Interviewer: The target is a DUF1659 domain-containing protein from Gemella, possibly just one domain of it, and the binder is a nanobody.

The target sequence is: MKILKKVLHLNYNEPKGEKRVVKSYNFEVAPTAEDTALKEVGEELKKLIAKNIEDIVTSTKESL

The starting nanobody is: QVQLQESGGGLVQPGGSLRLSCAASGFTYDFYVMSWVRQAPGEGREWVSFIFEYGGSTYYADSVKGRFTIARDNVKNTLYLLMDSLKSDDTAVYYCAKIGRDRSGRLKTYWGQGTQVTVSS

Co-folded model of the target and the binder:
Amino acid sequence: MKILKKVLHLNYNEPKGEKRVVKSYNFEVAPTAEDTALKEVGEELKKLIAKNIEDIVTSTKESL
Amino acid sequence: QVQLQESGGGLVQPGGSLRLSCAASGFTYDFYVMSWVRQAPGEGREWVSFIFEYGGSTYYADSVKGRFTIARDNVKNTLYLLMDSLKSDDTAVYYCAKIGRDRSGRLKTYWGQGTQVTVSS
Repeated sequence: MKILKKVLHLNYNEPKGEKRVVKSYNFEVAPTAEDTALKEVGEELKKLIAKNIEDIVTSTKESL
Repeated sequence: QVQLQESGGGLVQPGGSLRLSCAASGFTYDFYVMSWVRQAPGEGREWVSFIFEYGGSTYYADSVKGRFTIARDNVKNTLYLLMDSLKSDDTAVYYCAKIGRDRSGRLKTYWGQGTQVTVSS
């Protein structure tokens, strides 16, 4: 199993009518980047972004 | 030590254009992001745009999307912000910032000194 692509997601909510909609900033990162480093980067970016970032997650695309 | 030096600010009329530069010196072992952040008088800092080292993903605040372009020259170790269709609301001190690891492996944000952009008729 090999990681082909990794994306860092910074999730926030916006109102849309009477609902909350989850939106994301999505950043492609090195497939070899460690999740702990990406968490730290996400926390630093959260300080800069005006949106209220509620969640910092990664997603991966892998070969089987 | 990492040092960031902004330049290219100035006085410009509404609708005008400017190009900001940020010359980086020193080396980080790994770096992840370079960004432009602005601060208008009496306000907090607002991120404007950033670019990821890997893959070159770029992102813009809604207030500048379509008008500003971030670009990086890795050979010159220089970050740019091309600003078009400037408005009075863009008046601010513009800071360059870099997120990367220092020699001890600790993640740090490095800040420049800022360059003033004033948009006024």

Where is the site?

Designer: It spans a target strand from Tyr25 to Glu28, the loop that follows, and a helical face bearing Val41, Glu44, Leu45 and Leu48. Numbering is sequential along each chain, with no antibody scheme. Every structure and outcome here is computed, and none is measured.

Interviewer: Each trial alters the baseline, the best design so far. What does G100A do in the binder's CDR3, where glycine has no stable target contact?

Designer: It ranks about level, so glycine stays. Alanine finds no steady partner either, although contacts shift elsewhere.

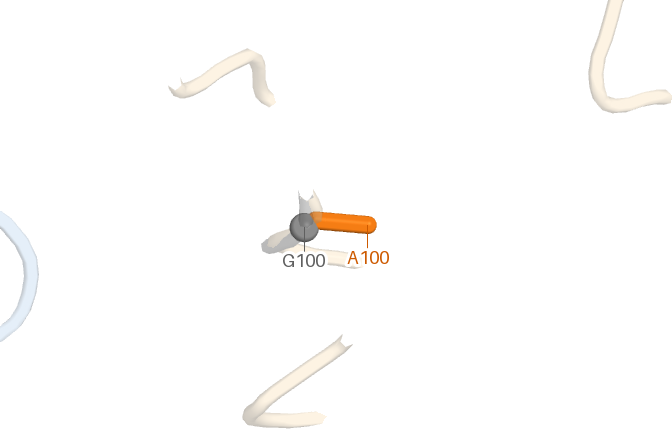
G100A has no target residue near enough to draw; close-ups show old side chains in gray, new ones in orange and target residues in blue. The close-ups each come from a single predicted structure, whose polar contacts are dashed; the text follows the consensus of the predictions, so the two can differ.

Interviewer: In CDR2, Phe52 lies against the target's Phe27, Val29 and Leu45. What about F52K?

Designer: That ranks lower and is dropped. No reliable pose emerges, so I can only infer that a charge suits this hydrophobic patch poorly.

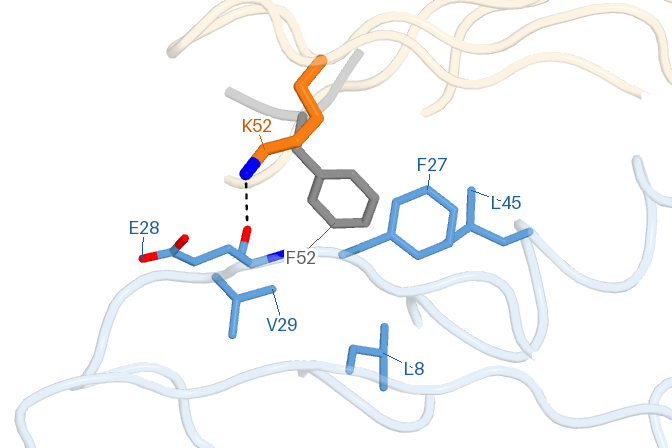
F52K with target Phe27, Val29 and Leu45.

Interviewer: Binder Tyr59 touches target Phe27 and hydrogen-bonds to the backbone of Asn26. How does Y59F fare?

Designer: About the same, leaving the baseline unchanged. Phenylalanine loses the hydrogen bond but rests against target Asn26 and Phe27, suggesting the hydroxyl is dispensable.

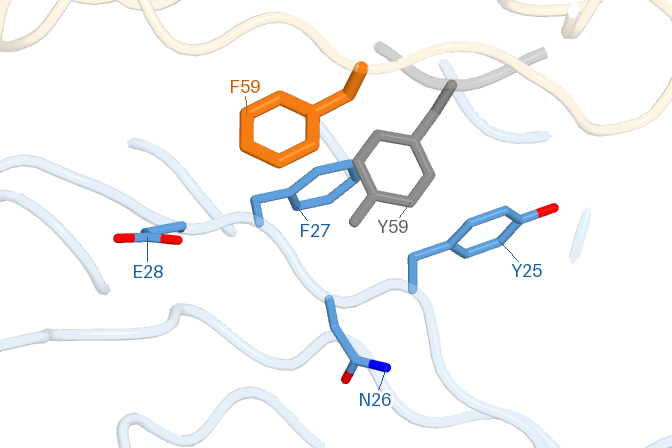
Y59F beside target Asn26 and Phe27.

Interviewer: Binder Phe50 contacts target Phe27, Leu45 and Ile49. What happens with F50R?

Designer: The design ranks lower, so Phe50 stays. Its placement is too uncertain to read contacts from, but burying a charge among those nonpolar residues is probably costly.

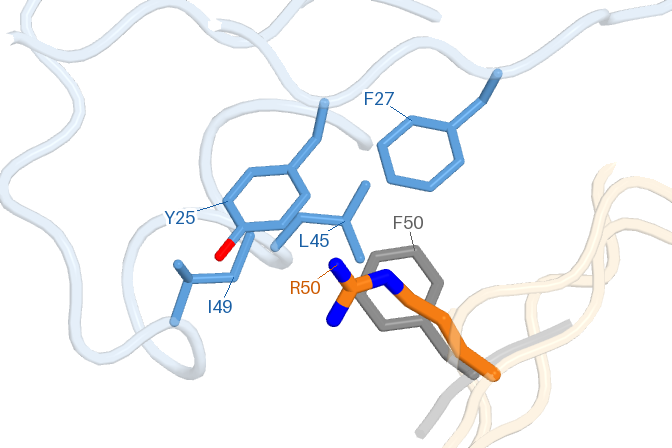
F50R with target Phe27, Leu45 and Ile49.

Interviewer: And Y54L? The binder's tyrosine lies along the target loop at Val29, Ala30 and Pro31.

Designer: The ranking hardly moves, and the baseline stands. Leucine keeps only Ala30 of those partners, so broad coverage of the loop may be unnecessary.

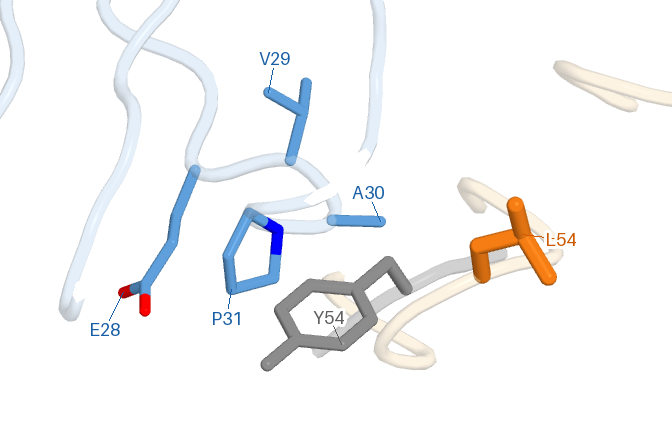
Y54L beside target Val29, Ala30 and Pro31.

Interviewer: F50Y adds a hydroxyl to the binder ring that meets target Phe27, Leu45 and Ile49. What follows?

Designer: It ranks lower and is set aside. Tyrosine contacts target Leu45 and Leu48, while binder Tyr59 loses its hold on the strand. Accommodating a polar tip may draw the ring away from target Phe27.

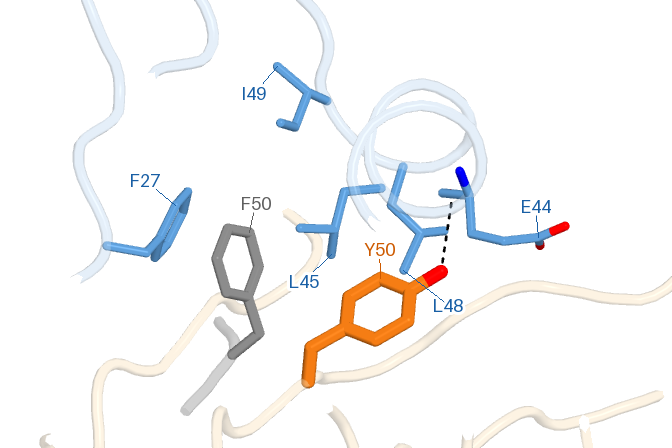
F50Y among target Phe27, Leu45, Leu48 and Ile49.

Interviewer: In CDR1, Val33 touches target Leu45. What does V33Y bring?

Designer: No real change in rank, so valine remains. Tyrosine reaches target Val41, Leu45 and Leu48, while binder Leu107 loses Val41. The wider reach apparently offers no net benefit.

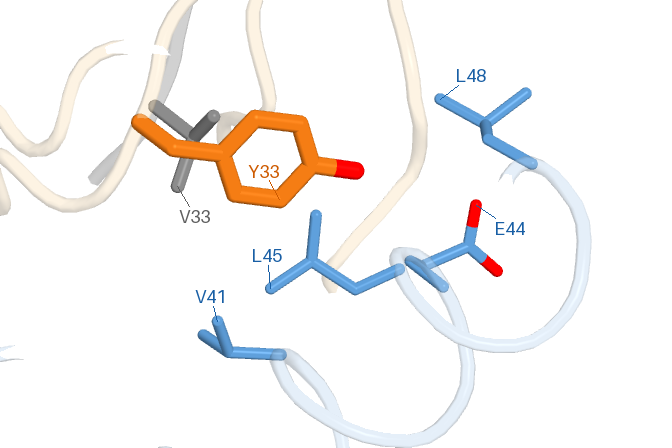
V33Y with target Val41, Leu45 and Leu48.

Interviewer: Binder Leu107 sits against Glu40 and Val41 on the target helix. How about L107K?

Designer: It ranks alongside the baseline and is not adopted. Lysine forms a salt bridge with target Glu44, which perhaps only compensates for the leucine packing it gives up.

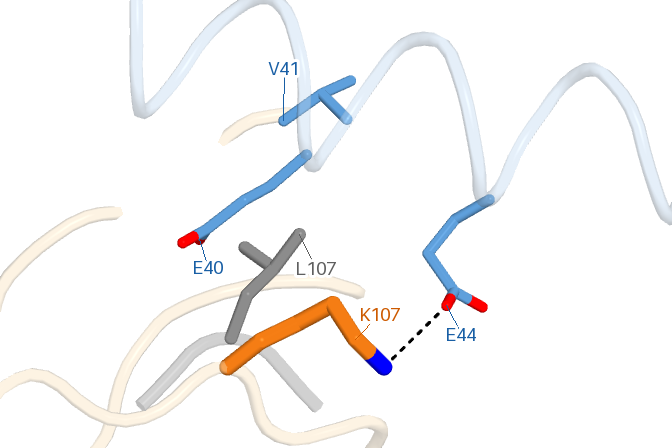
L107K beside target Glu40, Val41 and Glu44.

Interviewer: What of F50E, replacing the binder's ring against target Phe27, Leu45 and Ile49 with an acid?

Designer: This substitution ranks lower and is discarded. Glutamate only grazes Phe27 and Leu45. It likely sacrifices packing while placing a charge in oily surroundings.

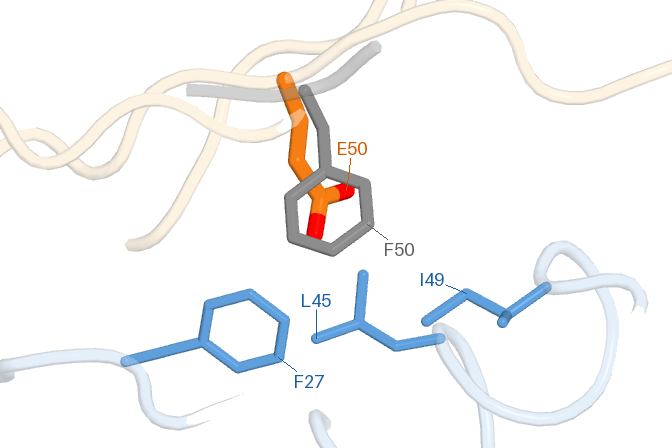
F50E with target Phe27, Leu45 and Ile49.

Interviewer: Y54M puts a flexible chain where the binder's tyrosine meets target Val29, Ala30 and Pro31. Does that matter?

Designer: The rank is much the same, and tyrosine stays. Like leucine, methionine touches just Ala30, which suggests the aromatic ring is optional.

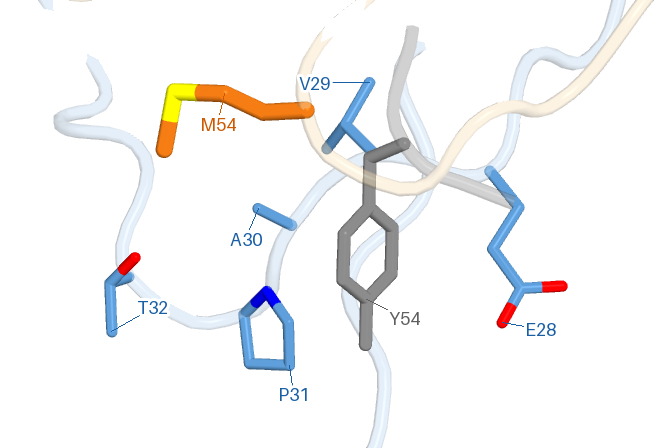
Y54M near target Val29, Ala30 and Pro31.

Interviewer: How does Y59M compare, given the binder tyrosine's contact with target Phe27 and its bond to the Asn26 backbone?

Designer: They rank roughly equal, so the baseline holds. Methionine lies against target Tyr25 and Phe27, and that nonpolar contact may make up for the missing bond.

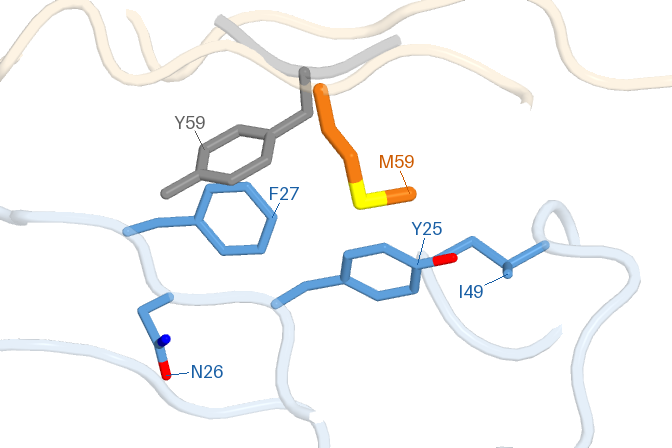
Y59M beside target Tyr25, Asn26 and Phe27.

Interviewer: And Y59N, a small amide replacing that same tyrosine beside target Asn26 and Phe27?

Designer: Essentially a tie, and it is not carried forward. Asparagine preserves the backbone hydrogen bond and touches target Tyr25 and Phe27. The position seems to accept quite different chemistries.

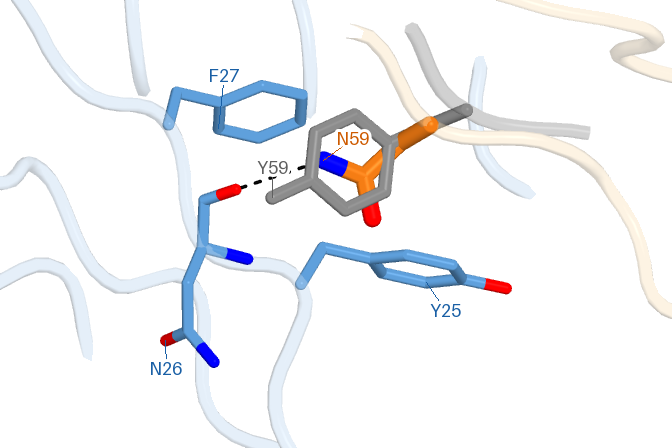
Y59N with target Tyr25, Asn26 and Phe27.

Interviewer: Y54H changes the binder ring lying on target Val29, Ala30 and Pro31. Where does it rank?

Designer: About even with the baseline, which stays. Histidine contacts target Glu28, Val29 and Ala30, and binder Asp62 gains a salt bridge with target Lys51. These rearrangements seem to add little overall.

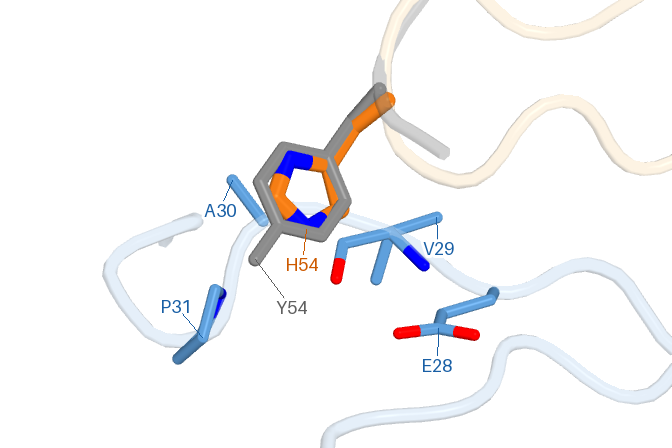
Y54H beside target Glu28, Val29, Ala30 and Pro31.

Interviewer: Next door in CDR2, Gly55 has no consistent target contact. What does G55P do?

Designer: It ranks higher and becomes the baseline. Proline meets target Glu28 and Val29, and binder Tyr54 gains a backbone-to-backbone hydrogen bond with target Ala30. Tyr54 lets go of Val29, and binder Tyr59 loses its bond to target Asn26. Proline restricts the backbone, so it may hold CDR2 in a shape that fits the target loop.

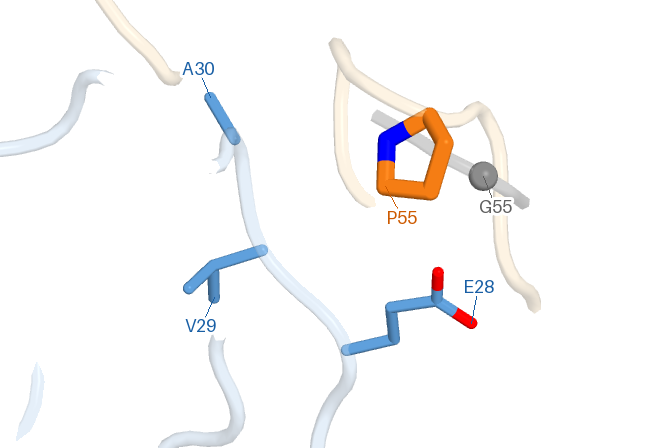
G55P with target Glu28, Val29 and Ala30.

Interviewer: With Pro55 in place, binder Phe52 rests on target Phe27 and Val29. What about F52S?

Designer: The result ranks lower, so Phe52 is retained. Serine touches Phe27 and hydrogen-bonds to the target's Glu28 backbone, but binder Tyr54 loses its contacts with target Ala30. A small polar group probably cannot replace the ring's packing or support the neighboring loop.

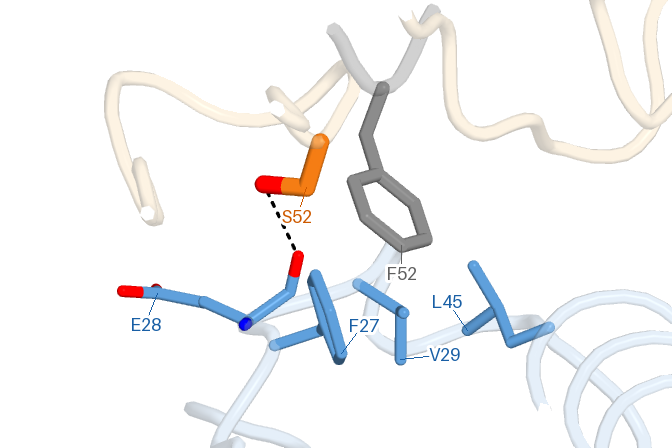
F52S beside target Phe27, Glu28 and Val29.

Interviewer: Binder Val33 now only brushes target Val41 and Leu45. How does V33W fare?

Designer: It ranks far lower, and valine stays. Tryptophan presses against both residues, but binder Trp47 loses target Tyr25, binder Phe50 loses target Ile49, and binder Ser57 loses a bond to the target's Glu28 backbone. Tyrosine is tolerated on the earlier baseline, so the larger double ring may exceed the available room.

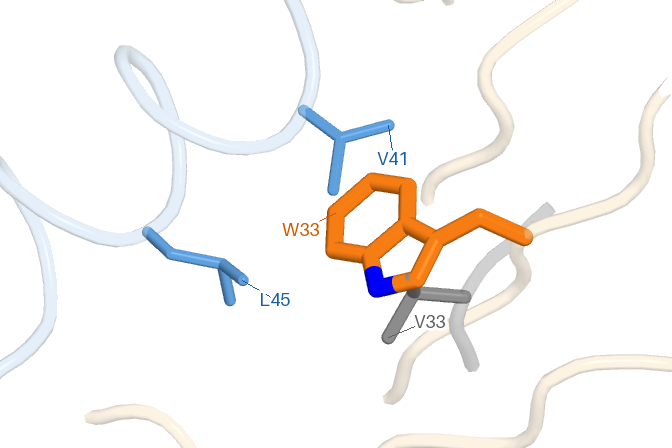
V33W with target Val41 and Leu45.

Interviewer: In CDR3, Thr109 hydrogen-bonds to target Glu44. What comes of T109H?

Designer: This ranks higher and joins Pro55 in the baseline. Histidine keeps the Glu44 bond. Binder Val37 gains target Leu48 and binder Ile99 gains target Val41, while binder Phe50 and Pro55 shed some contacts. Histidine's longer reach may let the nanobody settle differently on the helix, though the contacts do not clearly explain the gain.

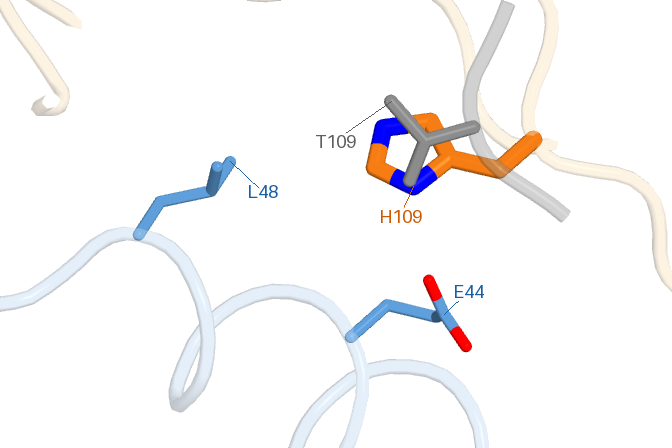
T109H beside target Glu44 and Leu48.

Interviewer: On this baseline, binder Phe50 contacts target Phe27 and Leu45. What does F50M give?

Designer: A design that ranks far lower, so phenylalanine stays. Methionine touches the same residues, leaving the drop unexplained by contacts alone. A flat, rigid ring may fill this space better than a flexible chain.

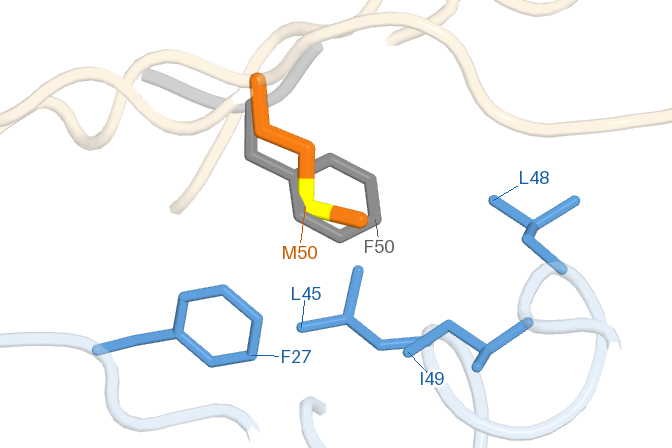
F50M with target Phe27, Leu45, Leu48 and Ile49.

Interviewer: Which design is best overall?

Designer: The one carrying G55P and T109H. It ranks far higher than the start, and its interface is predicted with moderate confidence.

Its sequence is: QVQLQESGGGLVQPGGSLRLSCAASGFTYDFYVMSWVRQAPGEGREWVSFIFEYPGSTYYADSVKGRFTIARDNVKNTLYLLMDSLKSDDTAVYYCAKIGRDRSGRLKHYWGQGTQVTVSS

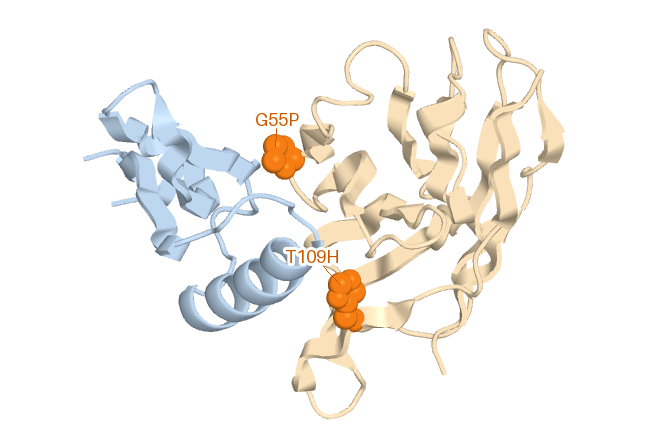
The final complex, with the target in pale blue, the binder in pale orange, and the G55P and T109H side chains as orange spheres.

Interviewer: What does this target want from a binder?

Designer: The predictions favor a nonpolar aromatic center, with binder Phe50 on target Phe27 and Leu45, and binder Phe52 on target Phe27 and Val29. Around it, they favor proline at binder position 55 beside target Glu28, and histidine at 109 bonding to target Glu44. The binder's Val37, Trp47 and Trp111 cover target Leu48, though no trial tests them.

Binder positions 54 and 59 accept varied side chains on the starting design, and an added salt bridge brings no evident advantage. The predictions argue against tryptophan at 33, lysine or serine at 52, and any of the tested replacements for Phe50, whether charged, hydroxyl-bearing or flexible and hydrophobic.